# Nanobody interface review: a Fibrella LytTR family protein

The target was a LytTR family transcriptional regulator DNA-binding domain-containing protein from Fibrella.

Target sequence, possibly a single domain: MTTASQTAPGPTKIAGTPPQATLQIYQHNMGQQRMPVCELVLLQSNANYTWLVWTNGQRLLMPRTLKYYESKLPTSGFVRLHRNCTVNVQHIKAITRKVRVVEVQLSNGVCLTVARRRWTLVKRQFSQLGIS

Starting nanobody, numbered sequentially along the chain: EVQLVESGGGLVQPGGSLRLSCAASGSLSSNTDMAWYRQAPGKGRELVAGINSNGYATYADSVKGRFTISRDNAKNTLYLQMNSLRPEDTAVYYCAFYEWVNEYIPKTKYWGQGTLVTVSS

Predicted structure:
Amino acid sequence: MTTASQTAPGPTKIAGTPPQATLQIYQHNMGQQRMPVCELVLLQSNANYTWLVWTNGQRLLMPRTLKYYESKLPTSGFVRLHRNCTVNVQHIKAITRKVRVVEVQLSNGVCLTVARRRWTLVKRQFSQLGIS
Amino acid sequence: EVQLVESGGGLVQPGGSLRLSCAASGSLSSNTDMAWYRQAPGKGRELVAGINSNGYATYADSVKGRFTISRDNAKNTLYLQMNSLRPEDTAVYYCAFYEWVNEYIPKTKYWGQGTLVTVSS
């Protein structure tokens, strides 16, 4: 590799999740709140509503769809594992391929299952982000 | 095994107030979030308010400023204080409890049987 790496924009992943990225959330008694995206672990669909789950285990049930929140997040930092779940790649520790499923292990040891129909897409996204 | 029982519904005039309660029978973990939903005749069920185990509350736009959700963790009881009631608040109100295995994995969702709130002059 001939030094082009010194300015290679790909490894910096500037489109990823910079430390200052925030997600705006409205709470009635507190108004608009800016929550750091780096603390957002995953999003889970609940019918037409979304659980936002943070690193401290805090969960907020929001009156918007999973798709709505995905549109507000950096495109390179989050991966949709199946129709009901999107995960922040910064919180992924390991990916284990088992006989009929692929498991994504989070930093705290919790495992999520990748939908079979999505594995090809998910694998490609992980490779592009430098995740094995 | 866990049953949710709502109470406090009834008939009230516009501008009036009601307080709904939802008590759980049986054993629930401290890792439980709670919410109120409602379903008006001919409409789908909608989220009214939610409150997580840390006490953070969210509200539908249609009720903010008028409704207050709260919880008593020692009694596993959920409340909804409804003030300034309007005819469009007429609905069957359901409580829901969300039990989690850990911070990220859902375990069980429980529904109450519903309590009718009618707001009419």

Binding was never measured; every structure and effect described here came from structure prediction.

## CDR3 and CDR2 along the target's strands

The first variant, E103I in CDR3, came out ahead in the prediction. The glutamate had rested against target G57, with a backbone hydrogen bond to target R59. Isoleucine kept the G57 contact and reached target V53, although the backbone bond was not seen in this model. Binder Y98 also lost its hydrogen bond to target N46, and binder I105 left target V110. A nonpolar side chain probably suited this patch better than a carboxylate with no charged partner. The variant became the template, the design on which further substitutions were made.

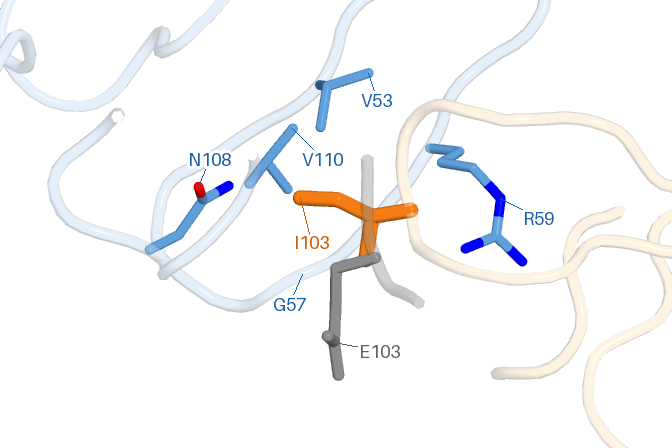
E103I near target V53, G57 and R59, with the old side chain in gray, the new one in orange and target residues in blue. These views use one predicted model apiece and draw its polar contacts as dashes; the text goes by what most predictions agree on, which may be fewer bonds.

Y56H with Y98S was predicted to diminish binding sharply. In the template, CDR2 residue Y56 lay against target Q27 and L60, and CDR3 residue Y98 against target W51 and L61. The variant could not be placed reliably on the target. Both substitutions removed hydrophobic surface, a plausible cause, but their effects could not be separated and neither was kept.

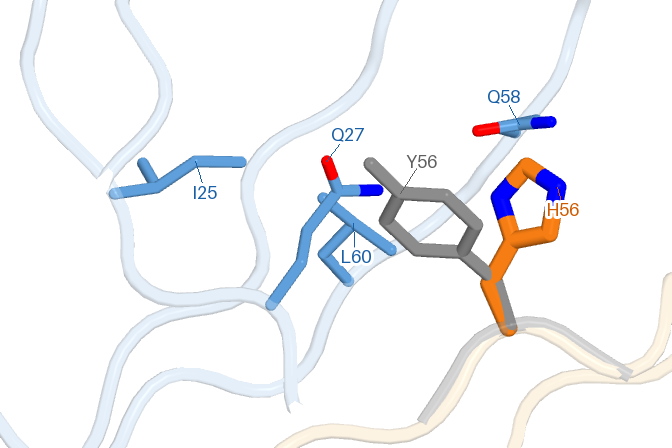
Y56H, laid onto the template's pose, beside target I25, Q27, Q58 and L60.

Computed binding also went down steeply with Y56F and T58R, which gave no trustworthy complex and were discarded. Binder T58 had hydrogen-bonded to the backbone of target L61 and touched target M62. A long, charged arginine may have been hard to fit so close to the strand, though the loss of the hydroxyl at binder position 56 could also have mattered.

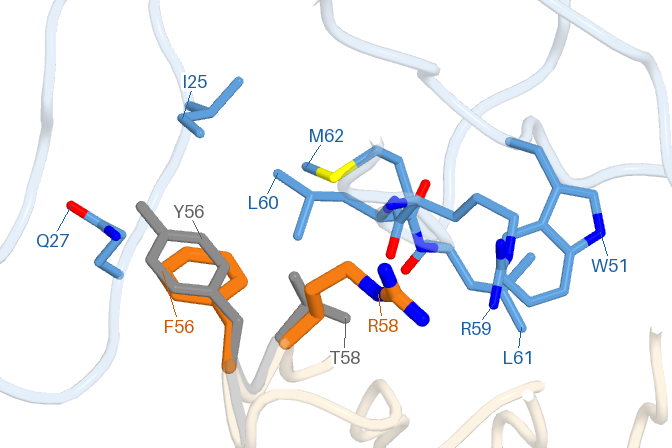
Y56F and T58R, laid onto the template's pose, near target Q27, L60, L61 and M62.

## Around target W51 and R59

W100F left computed binding essentially level. Phenylalanine met target W51 and R59 just as the CDR3 tryptophan had, suggesting that the smaller ring was sufficient. Elsewhere, binder R45, A57 and I105 gained contacts with target Y49, H28 and Q44, respectively, while binder Y104 slipped off target L42. With no net advantage, the template retained W100.

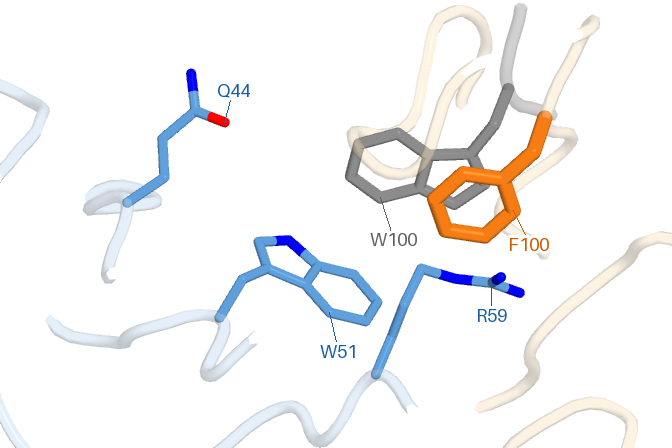
W100F with target Q44, W51 and R59.

D33A, in CDR1, came out far behind in the prediction. The aspartate had formed a salt bridge with target R59 while lying against target W51, and without it no reliable binding arrangement emerged. Alanine offers neither the charge nor the reach, so this single substitution pointed to D33 as an anchor. The aspartate stayed.

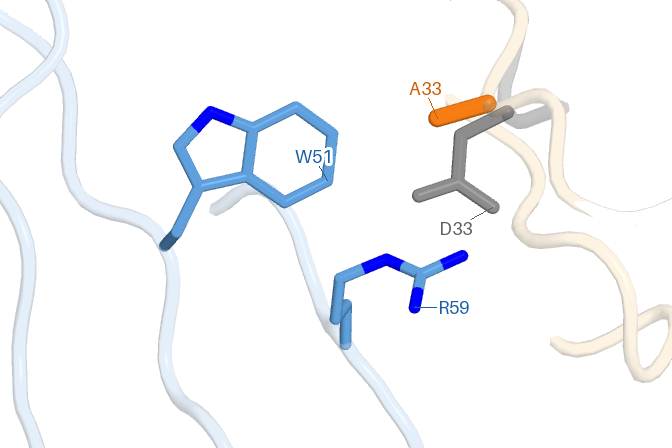
D33A, laid onto the template's pose, facing target W51 and R59.

With Y98F, computed binding went down. The ring still touched target W51 but no longer target L61, and new contacts from binder A57 to target H28 and binder I105 to target V110 did not compensate. The tyrosine's hydrogen bond to target N46 was already absent from the template, so its loss could not explain the result. The hydroxyl may instead have helped seat the ring, and tyrosine was retained.

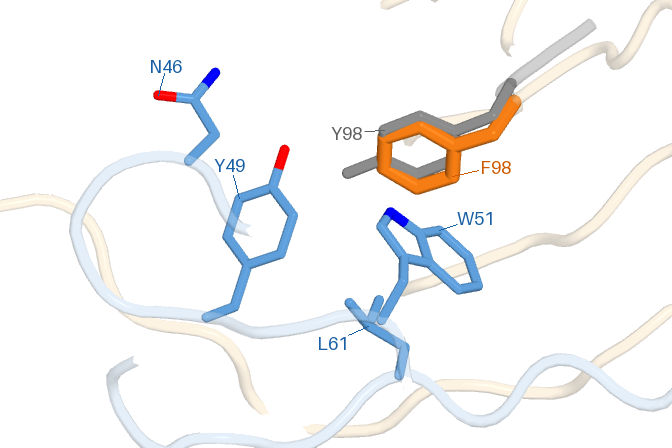
Y98F among target N46, Y49, W51 and L61.

## CDR2 and its neighbors

Y59F made no appreciable difference to predicted binding. Either ring at this CDR2 position leaned against target H28, so the hydroxyl appeared to contribute little. The template was left unchanged.

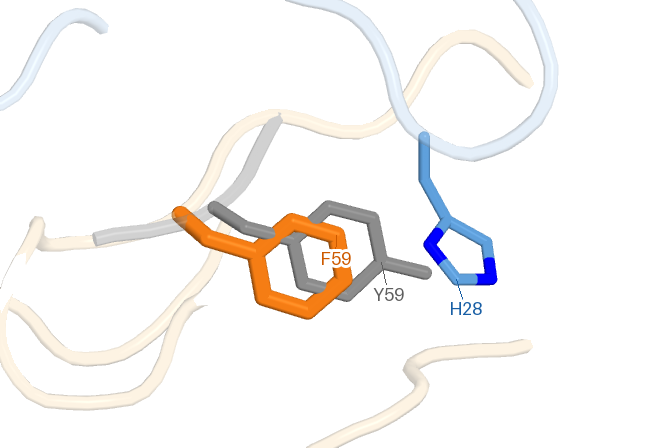
Y59F next to target H28.

N31D together with N52Y was predicted to diminish binding greatly. Both binder asparagines had hydrogen-bonded to target R59, N31 from CDR1 and N52 from CDR2, the latter to the arginine's backbone. The variant yielded no dependable complex and was dropped. An aspartate might be expected to suit a nearby arginine, whereas a bulky tyrosine could have crowded the strand, but the pairing left the cause unresolved.

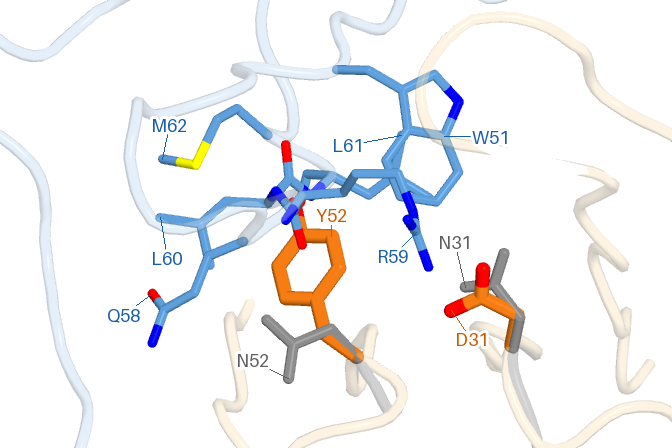
N31D and N52Y, laid onto the template's pose, near target W51, Q58, R59 and L60.

N52Q alone fell far behind the template in the prediction, again without a credible placement. Glutamine preserves the amide but carries it one methylene farther out. The hydrogen bond to the backbone of target R59 therefore seemed to require the shorter reach of asparagine, which was kept.

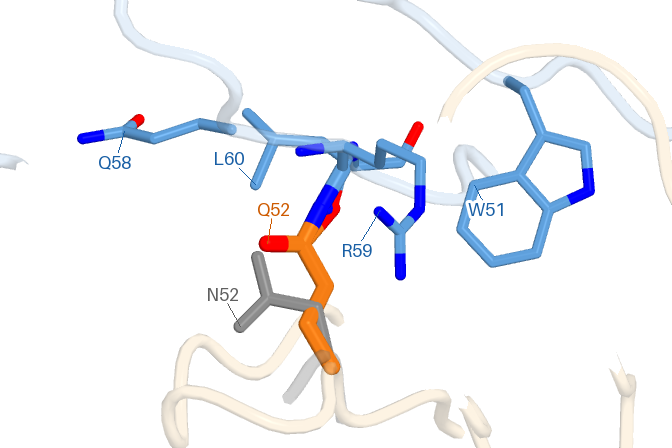
N52Q beside target W51, Q58, R59 and L60.

The combination of T58S in CDR2 and K107Y in CDR3 was predicted to boost binding. Serine preserved the threonine's hydrogen bond to the backbone of target L61 and its contact with M62, and also touched L60. The lysine had had no consistent partner, whereas tyrosine hydrogen-bonded to target N46 and lay against W51.

Other parts of CDR2 engaged as well: binder N54 met target Q58, and binder G55 and A57 formed backbone-to-backbone hydrogen bonds with target H28 and Y26, respectively. Binder Y37 lost touch with target Y49. Removing a methyl group may have let CDR2 settle closer, and the new ring may have supported CDR3, but neither substitution could be credited alone. Both entered the template.

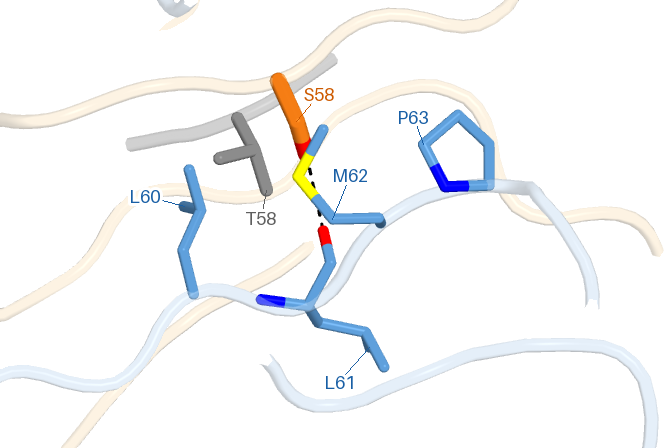
T58S along target L60, L61, M62 and P63.

S58I sent computed binding steeply down and was not adopted. No reliable complex was found once the serine was replaced. Isoleucine has no hydroxyl to offer the backbone of target L61 and needs more room. Taken with the arginine variant, this suggested a tight site suited to a small hydrogen-bonding residue, despite its hydrophobic neighbors.

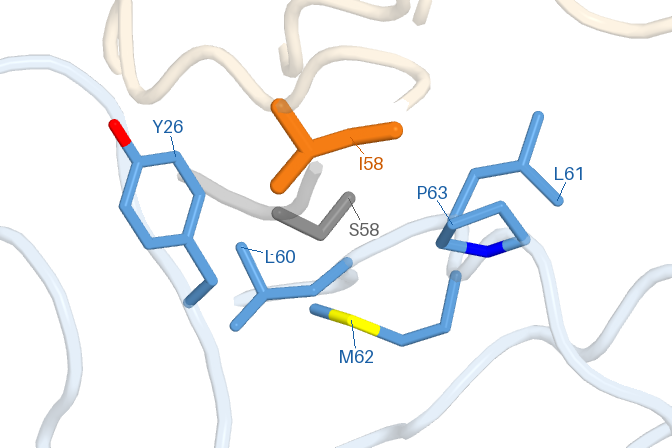
S58I near target Y26, L60, L61 and M62.

N31S with A57P came out well behind in the prediction, with an uncertain placement, and both were set aside. Binder A57 had touched target Y26 and shared a backbone hydrogen bond with it. Proline lacks an amide hydrogen and restricts the backbone, so it could have disrupted that pairing. Serine at binder position 31 may equally have been too short to reach target R59.

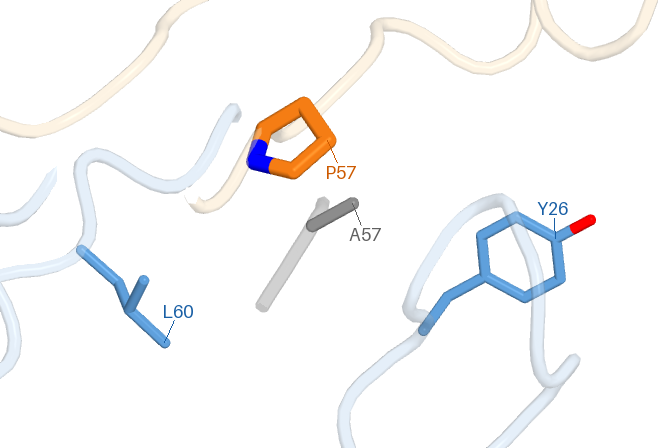
A57P opposite target Y26 and L60.

## Aromatic contacts in CDR3 and CDR2

Y98I was predicted to diminish binding severely, leaving no convincing complex. The template's tyrosine had spanned target W51 and L61, and it stayed in place. Since phenylalanine had cost less than isoleucine, the site seemed to need a flat aromatic ring more than hydrophobicity in general, with tyrosine the best fit tried.

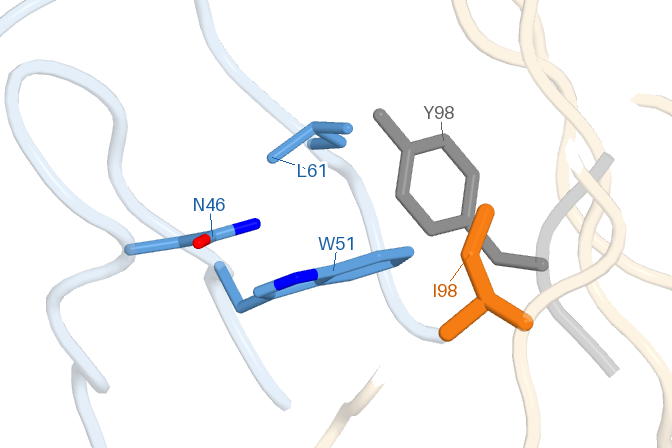
Y98I with target N46, W51 and L61.

Computed binding dropped a long way with N52E and Y104H, and the pair was not carried forward. Binder Y104 had occupied a largely hydrophobic patch formed by target L42, Q44, C85, V110 and L112, which a smaller, more polar histidine might cover poorly. Glutamate at binder position 52 repeated the extra length of glutamine and could not donate a hydrogen bond to the backbone of target R59. Either could account for the lack of a reliable complex.

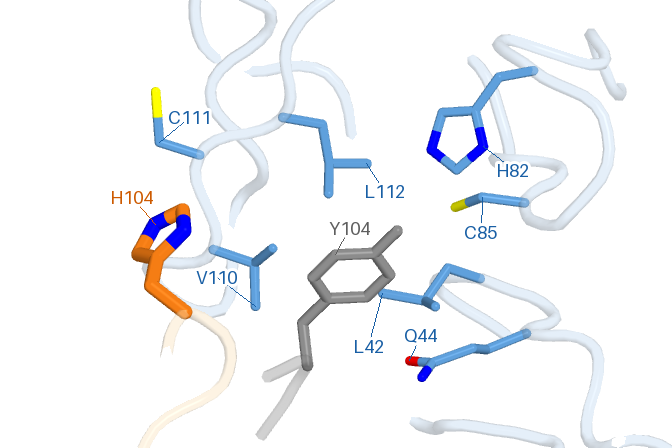
Y104H, laid onto the template's pose, among target L42, Q44, C85, V110 and L112.

With Y56W, computed binding went up. The tyrosine had contacted target I25, Q27, Q58 and L60; tryptophan kept these and extended to target M35 and W54. Hydrogen bonds also appeared from binder N54 to target Q58 and from binder Y104 to target Q44. The larger indole probably filled this broad, partly hydrophobic surface more completely, and W56 joined the template.

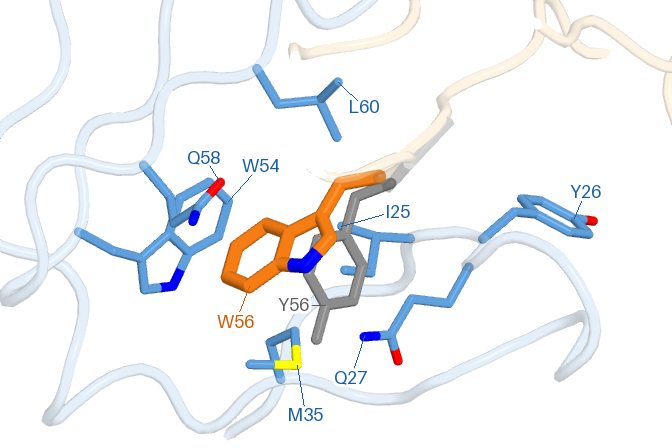
Y56W against target I25, Q27, M35, W54, Q58 and L60.

## The target's N46 to M62 stretch and V110 patch

S58T with Y107K, which restored the starting residues at both positions, came out far behind in the prediction. Threonine still hydrogen-bonded to the backbone of target L61 and touched M62, but lacked the serine's contact with L60. Binder Y107 had only grazed target N46 and W51 in this template, and lysine found no lasting partner.

Although binder Y37 regained target Y49, CDR2 loosened: N54 lost its hydrogen bond to target Q58, W56 left target W54, and A57 lost its backbone bond to target Y26. This pattern was consistent with serine allowing a closer fit, though it did not rule out a role for the tyrosine. S58 and Y107 were both retained.

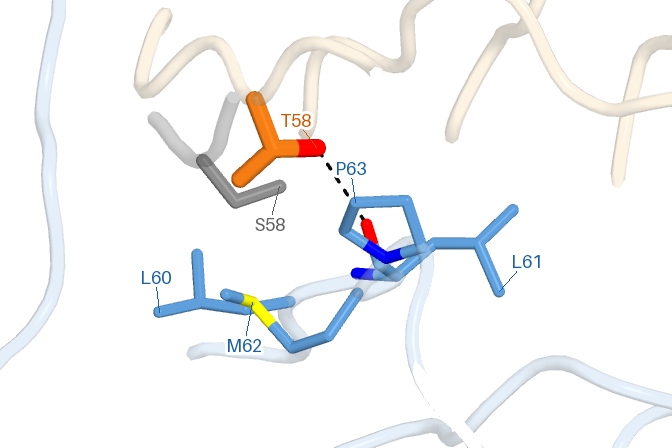
S58T beside target L60, L61, M62 and P63.

D33N plus Y107I was predicted to diminish binding heavily, and the variant, which could not be positioned with confidence, was dropped. Asparagine resembles aspartate in shape but cannot form the salt bridge to target R59. Given the alanine result and the light contacts of binder Y107, the missing charge was the likelier cause, although it was not isolated here.

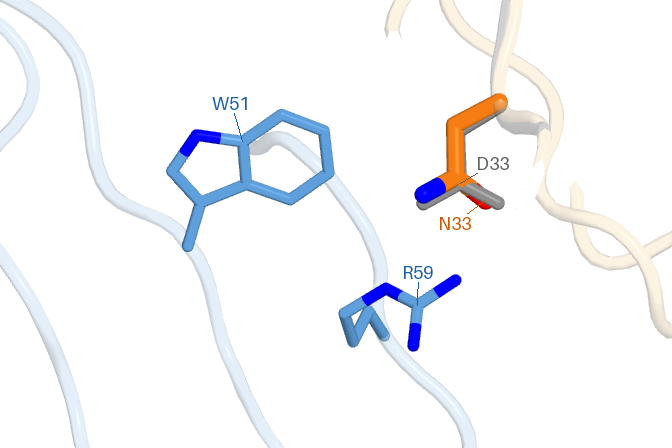
D33N, laid onto the template's pose, near target W51 and R59.

Y104K brought computed binding down sharply and was not kept. The tyrosine had covered target L42, Q44, V110 and L112 and hydrogen-bonded to Q44, whereas lysine held no stable contact. Binder I103 and I105 picked up target N108 and Q44, respectively, but binder N52 and N54 both lost hydrogen bonds to target Q58. A flexible, charged side chain was presumably a poor match for this mostly nonpolar patch.

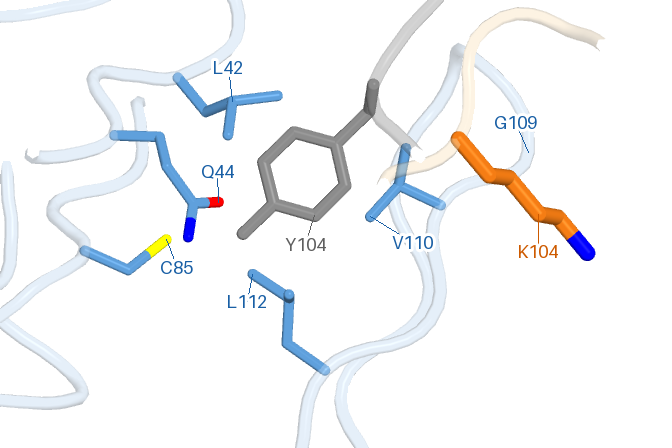
Y104K with target L42, Q44, V110 and L112.

## The resulting interface

The best design carried Y56W, T58S, E103I and K107Y. It came out far ahead of the starting nanobody in the prediction, with a confidently modelled interface.

Its sequence: EVQLVESGGGLVQPGGSLRLSCAASGSLSSNTDMAWYRQAPGKGRELVAGINSNGWASYADSVKGRFTISRDNAKNTLYLQMNSLRPEDTAVYYCAFYEWVNIYIPYTKYWGQGTLVTVSS

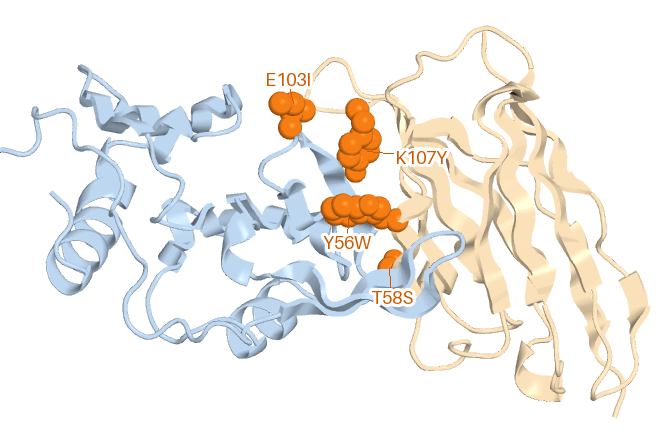
The whole final complex, with the target in pale blue, the binder in pale orange and the side chains that differ from the start as orange spheres.

The predictions favored a binder centered on target W51 and the strand from Q58 to M62. Target R59 was best served by an acidic residue at binder position 33 and a short amide at 52, with N31 adding a hydrogen bond that was never tested alone. Against target W51, tyrosine was preferred at binder position 98, while tryptophan and phenylalanine did about equally well at 100. Framework L47 and D61, never varied, met target Y49 and R64, respectively.

In CDR2, the predictions favored a large aromatic at position 56, a backbone at 55 and 57 free to pair with target H28 and Y26, and a small hydroxyl at 58. Serine there was supported only in combination with binder Y107, so the two are best kept together. Position 59 accepted either tyrosine or phenylalanine. In CDR3, a nonpolar residue was favored at 103, and tyrosine at 104 over target L42, V110 and L112.

The changes to avoid, by these predictions, were removing the charge at binder position 33, lengthening 52, adding bulk at 58, replacing the ring at 98 and putting lysine at 104. Proline at 57 was also suspect, though it was only tried in a pair.